Researcher: The target is an Hpt domain-containing protein from Bacteria.
Target sequence: MGTTLDEDITAREAQSTDRPVDLAHLARQTMGSRELEREVLHLFLRQTARVMPRFADPSADRVLLAHILLGSARGIGARQVAAAAERLEQVARVNPRAIERELDDLAEAIETTNSFIRTLVAA
Starting binder: DDEDLYARFNLLLYLLIGDTNIEDSERFLRSAVKKLDKEEKRILRERVEDFKREFKDKESQEVLREIEEILDEME

In silico complex, binder last:
Amino acid sequence: MGTTLDEDITAREAQSTDRPVDLAHLARQTMGSRELEREVLHLFLRQTARVMPRFADPSADRVLLAHILLGSARGIGARQVAAAAERLEQVARVNPRAIERELDDLAEAIETTNSFIRTLVAA
Amino acid sequence: DDEDLYARFNLLLYLLIGDTNIEDSERFLRSAVKKLDKEEKRILRERVEDFKREFKDKESQEVLREIEEILDEME
Repeated sequence: MGTTLDEDITAREAQSTDRPVDLAHLARQTMGSRELEREVLHLFLRQTARVMPRFADPSADRVLLAHILLGSARGIGARQVAAAAERLEQVARVNPRAIERELDDLAEAIETTNSFIRTLVAA
Repeated sequence: DDEDLYARFNLLLYLLIGDTNIEDSERFLRSAVKKLDKEEKRILRERVEDFKREFKDKESQEVLREIEEILDEME
């Protein structure tokens, strides 16, 4: 009983430590500078807050907005945001009016990632 | 390595474009550019030129031009 339960807890803890940002990748991009890491993460928080509302504007270039977010997310190692932004970009290229599901997925990935980022920069 | 540097400058530019008020980042950007040597500044300028060709919207162009002005001041 204790051995099986301990293994279950360990597996869940390993899954719960799967991070929304690849910290090794981020450290390499910022040359190990914690000050630069914090600045880059603050820039990402600000960019997502400013770009995401622009998708609601019917005149917005949704392919461009998705591409900007994709580049930023890949650069900091936010793989979930990058995957969602890439899917949104692909759909927007075909039919920019049919992006509601992909935009919802992107917003969810950003919320998860930004919550994690806030814990990093608050420390 | 030039590829690592390209990737870092690309990340910086992606994070800055789409920002409607680069003034919030201006002090950080000036400090970062001041630390670059001549070759690194040349590479950043090359990245900016490539981004200007790719991102034609008014907001991105304005950000990229402001970065060019900072580079010009520090040459």
Nothing here has been measured in an experiment; the structures and the binding effects are all computational predictions. Take A7→T + N21→D first. Compared with the running best, which for now is the starting binder, does this variant improve binding to the target?

Modeller: No, predicted binding is on a par, so the starting binder stays the running best. A7, in the binder's helix 1, only grazes the target's Q29, and T7 does the same. N21 sits in the loop after that helix with no steady contact. D21 comes near the target's R46 and R50, but lightly. Opposite charges attract, yet a touch this slight probably adds little.

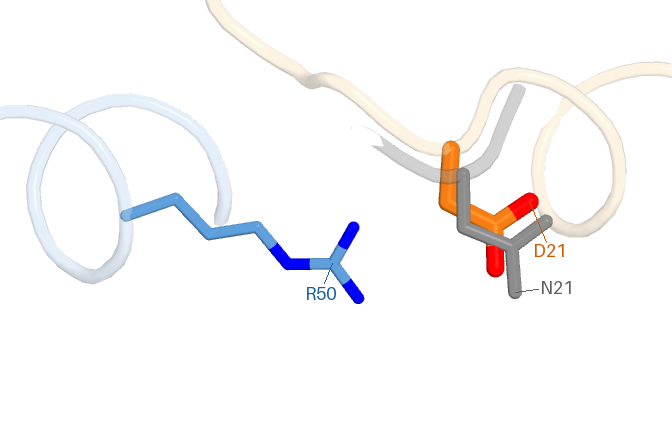
N21→D near the target's R50, with the old side chain in gray, the new one in orange and the target's residues in blue. These views use one predicted model apiece and draw its polar contacts as dashes; the text goes by what most predictions agree on, which may be fewer bonds.

Researcher: I'm deciding whether to order the A7→S + R8→I variant. Does it bind better or worse than the running best?

Modeller: Better; binding is predicted to improve, and both edits carry forward. In helix 1, R8's side chain hydrogen-bonds to the backbone of the target's R28 and Q29 and packs against Q29 and M31. I8 gives all that up and rests on L36 instead, while S7 still only brushes Q29. Elsewhere, the binder's D24 now packs against R46. A likely reason is that an oily side chain suits L36, though the two edits can't be separated.

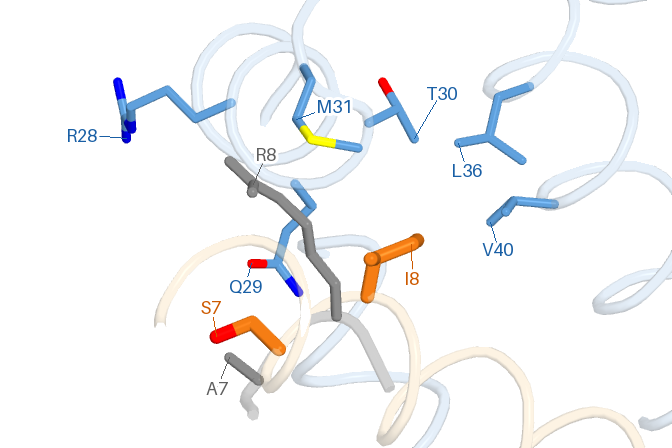
A7→S and R8→I beside the target's R28, Q29, T30, M31, L36 and V40.

Researcher: Does the L15→M + N21→A + F28→M variant outperform the running best?

Modeller: No, it's predicted to underperform by a wide margin, and the running best is unchanged. L15, in helix 1, packs against the target's V40, L43, F44 and S72; M15 loses V40. F28, in helix 2, covers L36 and E39, but M28 reaches only L43. A21 grazes R50 just as N21 does. Nearby, L11 loses I76 and D19 loses R50, while I8 gains M31. Thinner oily packing may be the cause, but the result can't be pinned on one edit.

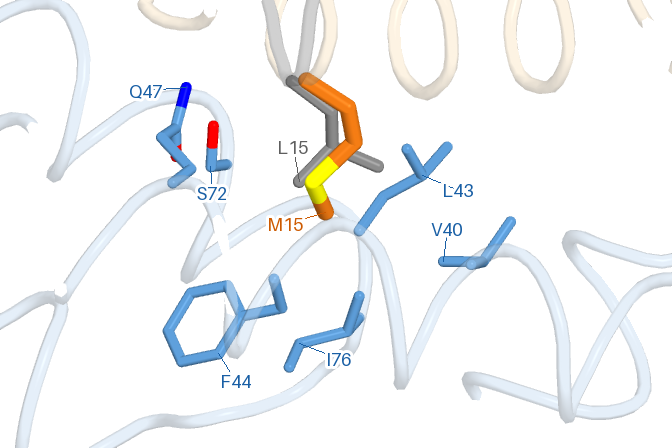
L15→M among the target's V40, L43, F44, Q47, S72 and I76.

Researcher: Does E54→Q + F55→W + E59→A weaken binding?

Modeller: Yes, by a large predicted margin, so none of these edits is kept. In the running best, E54 in helix 3 hydrogen-bonds to the target's H67, the neighboring F55 packs against L64, H67 and I68, and E59 in helix 4 lightly touches R54. With the three edits, the prediction no longer settles on a trustworthy arrangement, so the new contacts can't be read. Tryptophan is bulkier than phenylalanine and may not fit, but that is only one possibility among three edits.

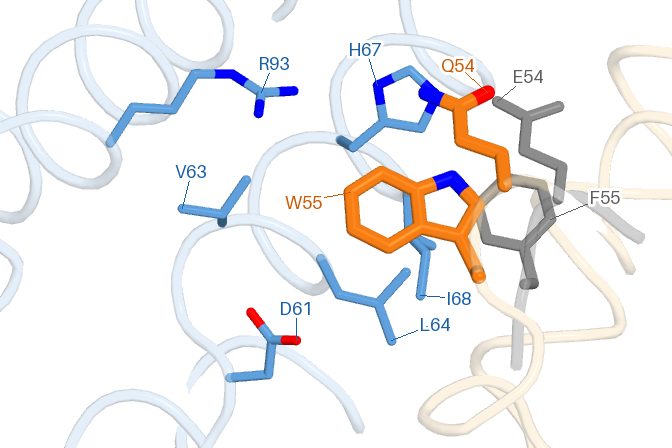
E54→Q and F55→W near the target's D61, V63, L64, H67, I68 and R93.

Researcher: Next is L11→M + D19→S. Set against the running best, has binding improved?

Modeller: Yes, predicted binding improves, and M11 and S19 join the running best. In helix 1, L11 packs against the target's V40, S72, G75 and I76; M11 lets go of S72 and picks up Q29. D19, in the following loop, gives up salt bridges to R46 and R50, and S19 merely grazes R50. D24 also loses its contacts with those arginines. I8 moves from L36 to Q29 and M31, and L15's backbone gains a hydrogen bond to S72. The contacts don't explain why losing so much charge pairing is affordable.

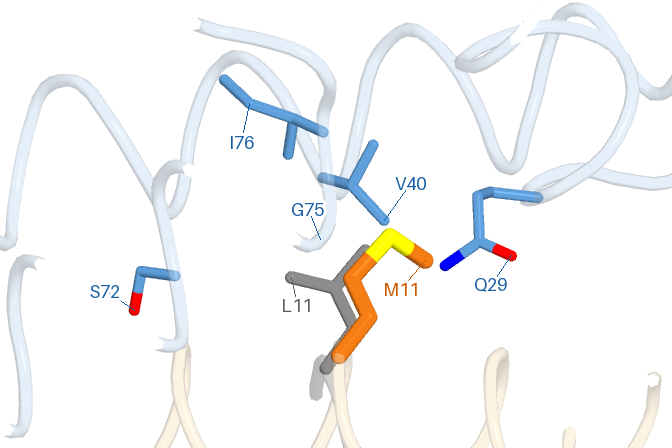
L11→M against the target's Q29, V40, S72, G75 and I76.

Researcher: I may order the L15→M + T20→D + E54→T variant. Better or worse than the running best?

Modeller: Much worse; binding is predicted to drop sharply, and the running best stands. M15 keeps L15's packing on the target's V40, L43, F44, S72 and I76, but position 15's backbone hydrogen bonds to Q47 and S72 disappear. In the loop, T20 grazes R50 and D20 has no steady contact. T54 loses E54's hydrogen bond to H67, perhaps because threonine is shorter and uncharged. E59 also loses a salt bridge to R50, while D24 gains one there. Any of the three edits could be to blame.

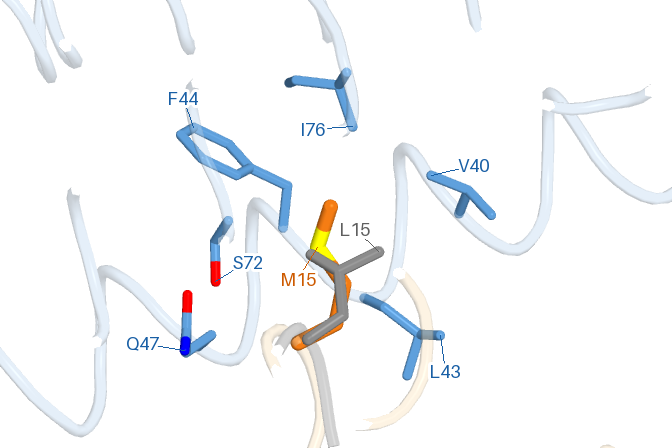
L15→M, in this second variant to carry it, with the target's V40, L43, F44, Q47, S72 and I76.

Researcher: Does L15→I + S19→N + S31→I outperform the running best at binding?

Modeller: Yes, it's predicted to outperform, and all three edits carry forward. I15 holds on to the target's V40, L43, F44 and S72 but loses I76 and the backbone hydrogen bonds to Q47 and S72. N19's side chain hydrogen-bonds to the backbone of L43 and packs against L43 and Q47, where S19 had only grazed R50. In helix 2, S31 touches nothing steadily, whereas I31 packs against E35, L36 and E39. Also new are a Y14 hydrogen bond to H67 and salt bridges from D24 to R46 and R27 to E39. Oily I31 probably suits L36, though its share of the gain is unknown.

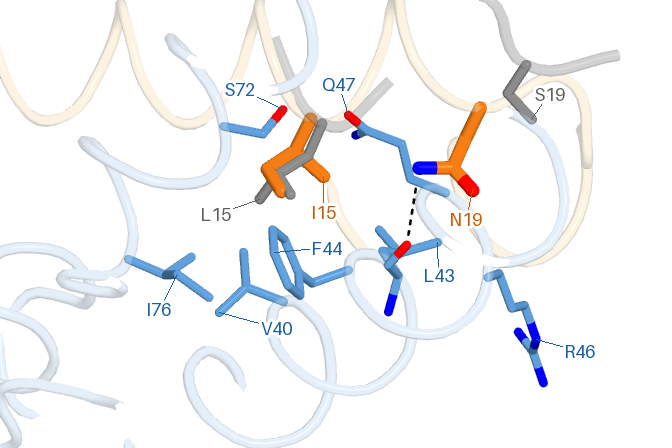
L15→I and S19→N around the target's V40, L43, F44, R46, Q47, S72 and I76.

Researcher: Does I17→H + G18→Q weaken binding?

Modeller: Yes, it does, and heavily by prediction; the running best keeps I17 and G18. Both sit at the end of helix 1. H17 still packs against the target's I68, as I17 does. G18 offers a backbone hydrogen bond to R50; Q18 loses it, packing instead on V51 and I68 and hydrogen-bonding to R54. Farther along, M11 loses Q29 and Y14 loses its backbone hydrogen bond to S72. Glycine has no side chain to accommodate, so the bulk of glutamine may disturb the fit, but histidine's polarity could matter too.

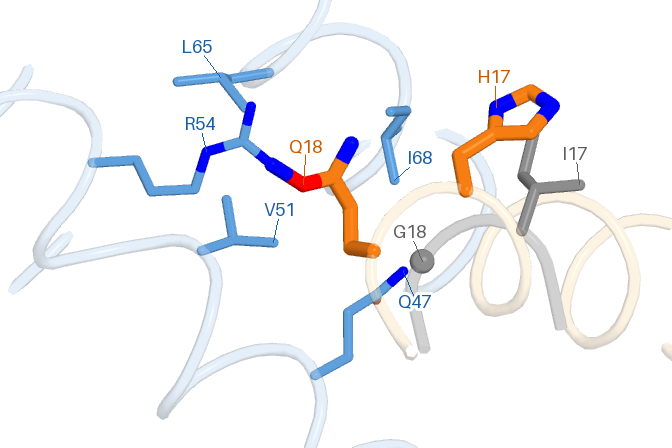
I17→H and G18→Q near the target's Q47, V51, R54, L65 and I68.

Researcher: How does I8→L + F28→L + E59→D compare with the running best? Any improvement?

Modeller: No, predicted binding is about level, so the running best stays put. I8 packs against the target's Q29 and M31; L8 touches them and L36 only lightly. L28 keeps F28's contacts with E39 and L43 but loses L36 and V40. D59 loses E59's salt bridges to R50 and R54. Some contacts appear in exchange, including L5 on M31 and D24 on L43. Leucine is still oily, which may be why positions 8 and 28 tolerate it here.

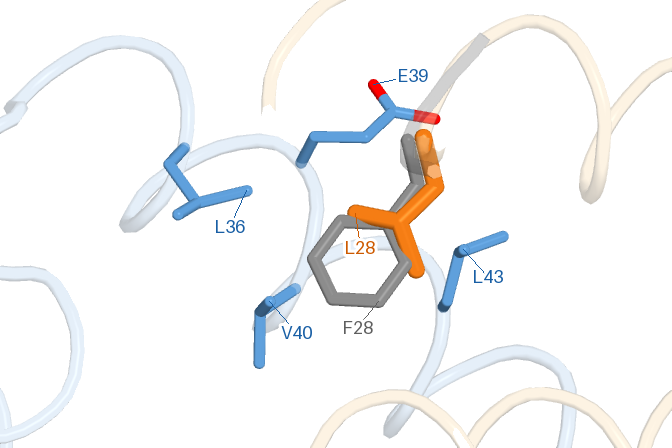
F28→L facing the target's L36, E39, V40 and L43.

Researcher: Should I order G18→R + D24→M? Would it bind better or worse than the running best?

Modeller: Far worse, according to the prediction, and neither edit is adopted. In the running best, G18's backbone hydrogen-bonds to the target's R50, and D24, in helix 2, packs against R46 and forms a salt bridge with it. The variant has no dependable predicted arrangement, so its contacts can't be compared. One plausible reason is charge: R18 adds a positive group near R50, and M24 removes a negative one near R46.

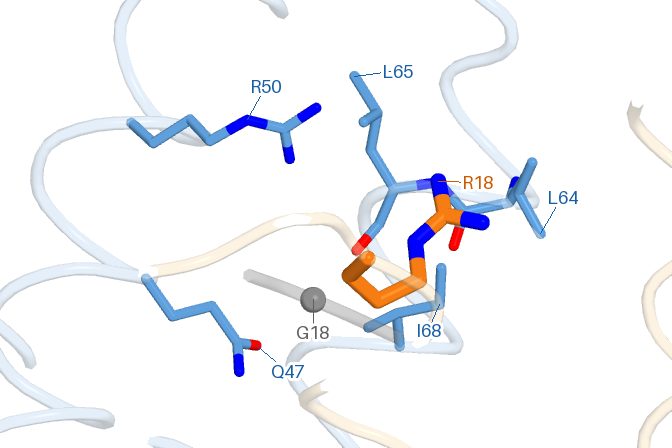
G18→R, with the variant laid onto the earlier design's pose, near the target's Q47, R50, L64, L65 and I68.

Researcher: Does the I15→A + F28→S variant outperform the running best?

Modeller: No, it falls far short in the prediction, and I15 and F28 remain. I15 packs against the target's V40, L43, F44 and S72, but A15 reaches only L43. S28 gains a hydrogen bond to E39 and still packs on E39 and L43, yet loses F28's hold on L36 and V40. M11 also loses Q29, and N19 loses its hydrogen bond to L43's backbone. Both new side chains are smaller, which probably leaves oily surface uncovered.

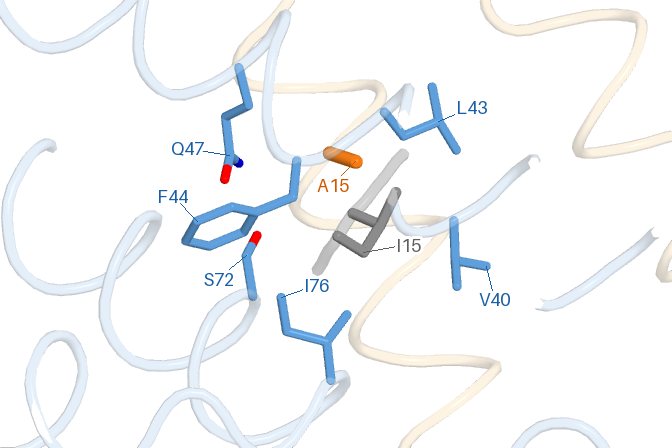
I15→A among the target's V40, L43, F44, Q47, S72 and I76.

Researcher: Does A32→H + E54→L + D57→L weaken binding?

Modeller: Yes, markedly, by prediction, so the running best doesn't change. A32, in helix 2, packs on the target's L36; H32 adds packing and a hydrogen bond to E39. L57, in a loop, stays on L64 as D57 does. L54, however, loses E54's hydrogen bond to H67, since leucine's side chain can't form one. I15 also loses V40 and F44, and N19 loses its hydrogen bond to L43's backbone. Losing the H67 bond may contribute, but the variant doesn't isolate it.

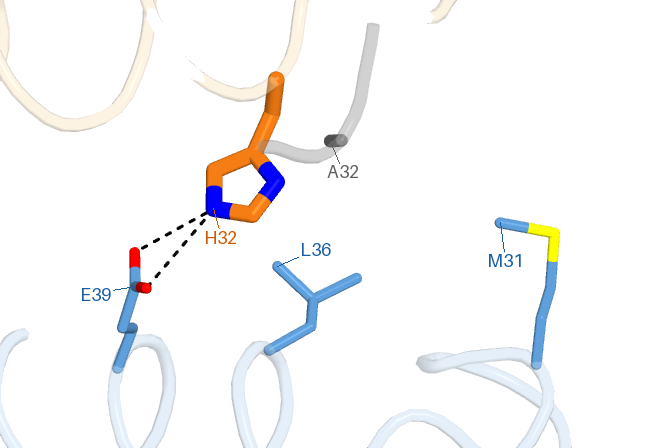
A32→H beside the target's M31, L36 and E39.

Researcher: And I8→F + Y14→H: is binding improved over the running best?

Modeller: No, predicted binding declines steeply, and both edits are dropped. F8 packs against the target's M31 and L36 but leaves Q29. Y14, in helix 1, hydrogen-bonds to H67 and packs on I68, G71 and S72. H14 keeps G71 and S72, with backbone hydrogen bonds to Q47 and S72, but loses H67 and I68. K35 and A32 also lose packing on M31 and L36. Histidine is smaller than tyrosine and may cover less here, though F8 could share the blame.

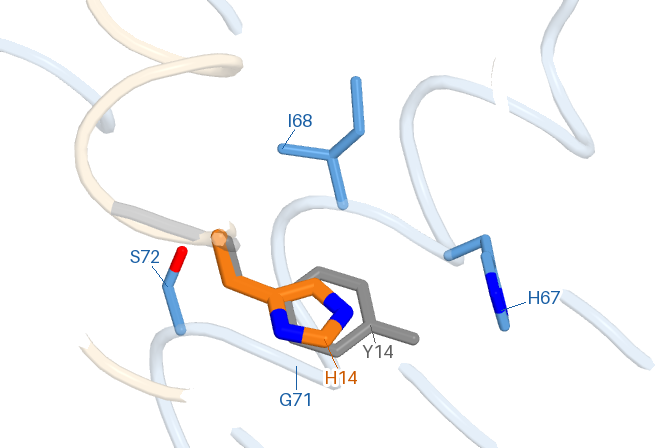
Y14→H near the target's H67, I68, G71 and S72.

Researcher: I'm weighing an order for S7→L + D24→E + K35→T. Better or worse than the running best?

Modeller: Worse; binding is predicted to drop, and the running best holds. L7 keeps the backbone hydrogen bond to the target's Q29 but loses the one from S7's side chain. E24 keeps D24's salt bridge to R46 and adds one to R50. K35, in helix 2, packs on M31 and S33, while T35 has no steady contact, probably because it is shorter. Y14 also loses I68. The extra salt bridge evidently doesn't make up for the rest.

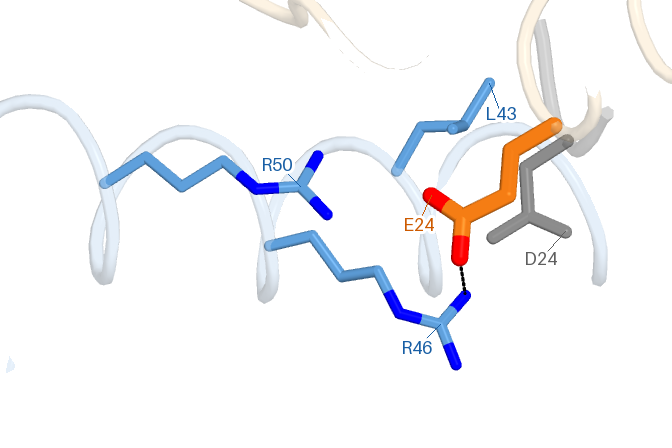
D24→E near the target's L43, R46 and R50.

Researcher: Does Y14→L + I15→V + F28→I outperform the running best?

Modeller: No, it's predicted to do far worse, and nothing carries over. L14 loses Y14's hydrogen bond to the target's H67 and its packing on I68 and S72, keeping G71. V15 holds only L43, where I15 also covers V40, F44 and S72. I28 matches all of F28's contacts, with L36, E39, V40 and L43. The losses therefore lie mainly at 14 and 15, where leucine lacks tyrosine's polar group and valine is smaller than isoleucine.

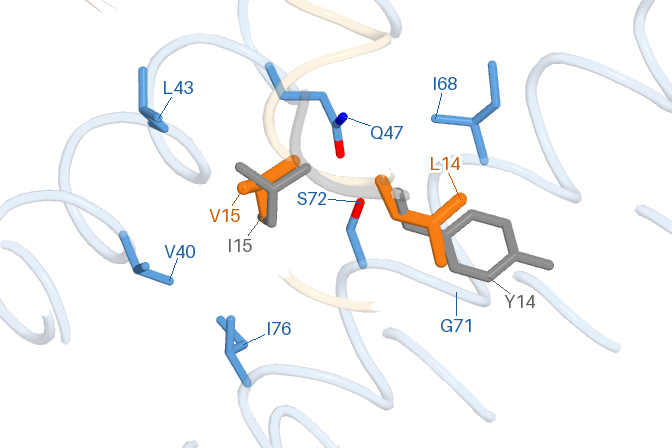
Y14→L and I15→V with the target's V40, L43, Q47, I68, G71, S72 and I76.

Researcher: Does I8→E + E59→Q weaken binding?

Modeller: Yes, it does in the prediction, though less drastically than some; the running best stays. E8 still packs against the target's Q29 and M31, but a charged group probably suits oily M31 less well. Q59 loses E59's salt bridges to R50 and R54. N19 gains a hydrogen bond to Q47's backbone, while A32 loses L36 and K35 loses S33. The two edits remain entangled.

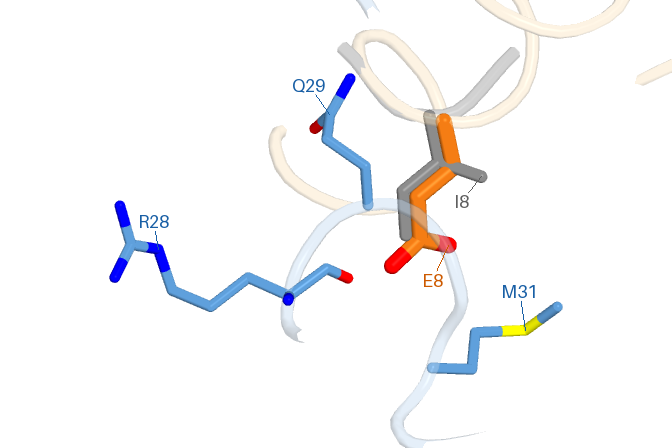
I8→E beside the target's R28, Q29 and M31.

Researcher: Which design is the overall best, then, and what does this target want from a binder?

Modeller: The best is the starting binder with A7→S, R8→I, L11→M, D19→N, L15→I and S31→I, predicted to bind far better than the start.
Final binder: DDEDLYSIFNMLLYILIGNTNIEDSERFLRIAVKKLDKEEKRILRERVEDFKREFKDKESQEVLREIEEILDEME

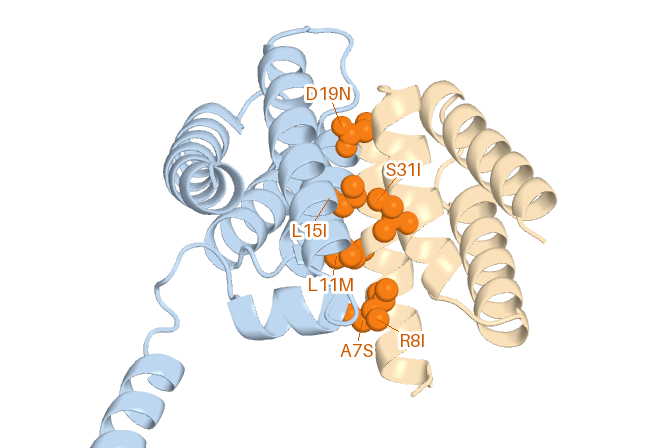
The whole final complex, with the target in pale blue, the binder in pale orange and the side chains that differ from the start as orange spheres.

Researcher: What should I carry into another design?

Modeller: Every variant combines edits, so these are leanings in the predictions. The core is oily. Position 15 favors leucine or isoleucine against V40, L43 and F44; methionine, alanine and valine appear only in much weaker variants. Position 28 favors phenylalanine, with leucine tolerated, and I31 adds cover over L36. Position 8 favors isoleucine or leucine near M31; glutamate and phenylalanine come with losses. M11 fits beside V40 and I76.

Around that core, polar groups need partners. Keep Y14 and E54, which both reach H67; every variant that replaces either is predicted to be far worse. Keep an acid at 24 facing R46, and N19 for L43's backbone. The salt bridges of E59 seem less critical, since one variant without them holds level.

Leave G18 as glycine, and be wary of changing F55, whose one replacement, tryptophan, comes in a variant with no settled arrangement. Above all, avoid shrinking the oily side chains at 15 and 28, or trading away the H67 contacts for packing elsewhere.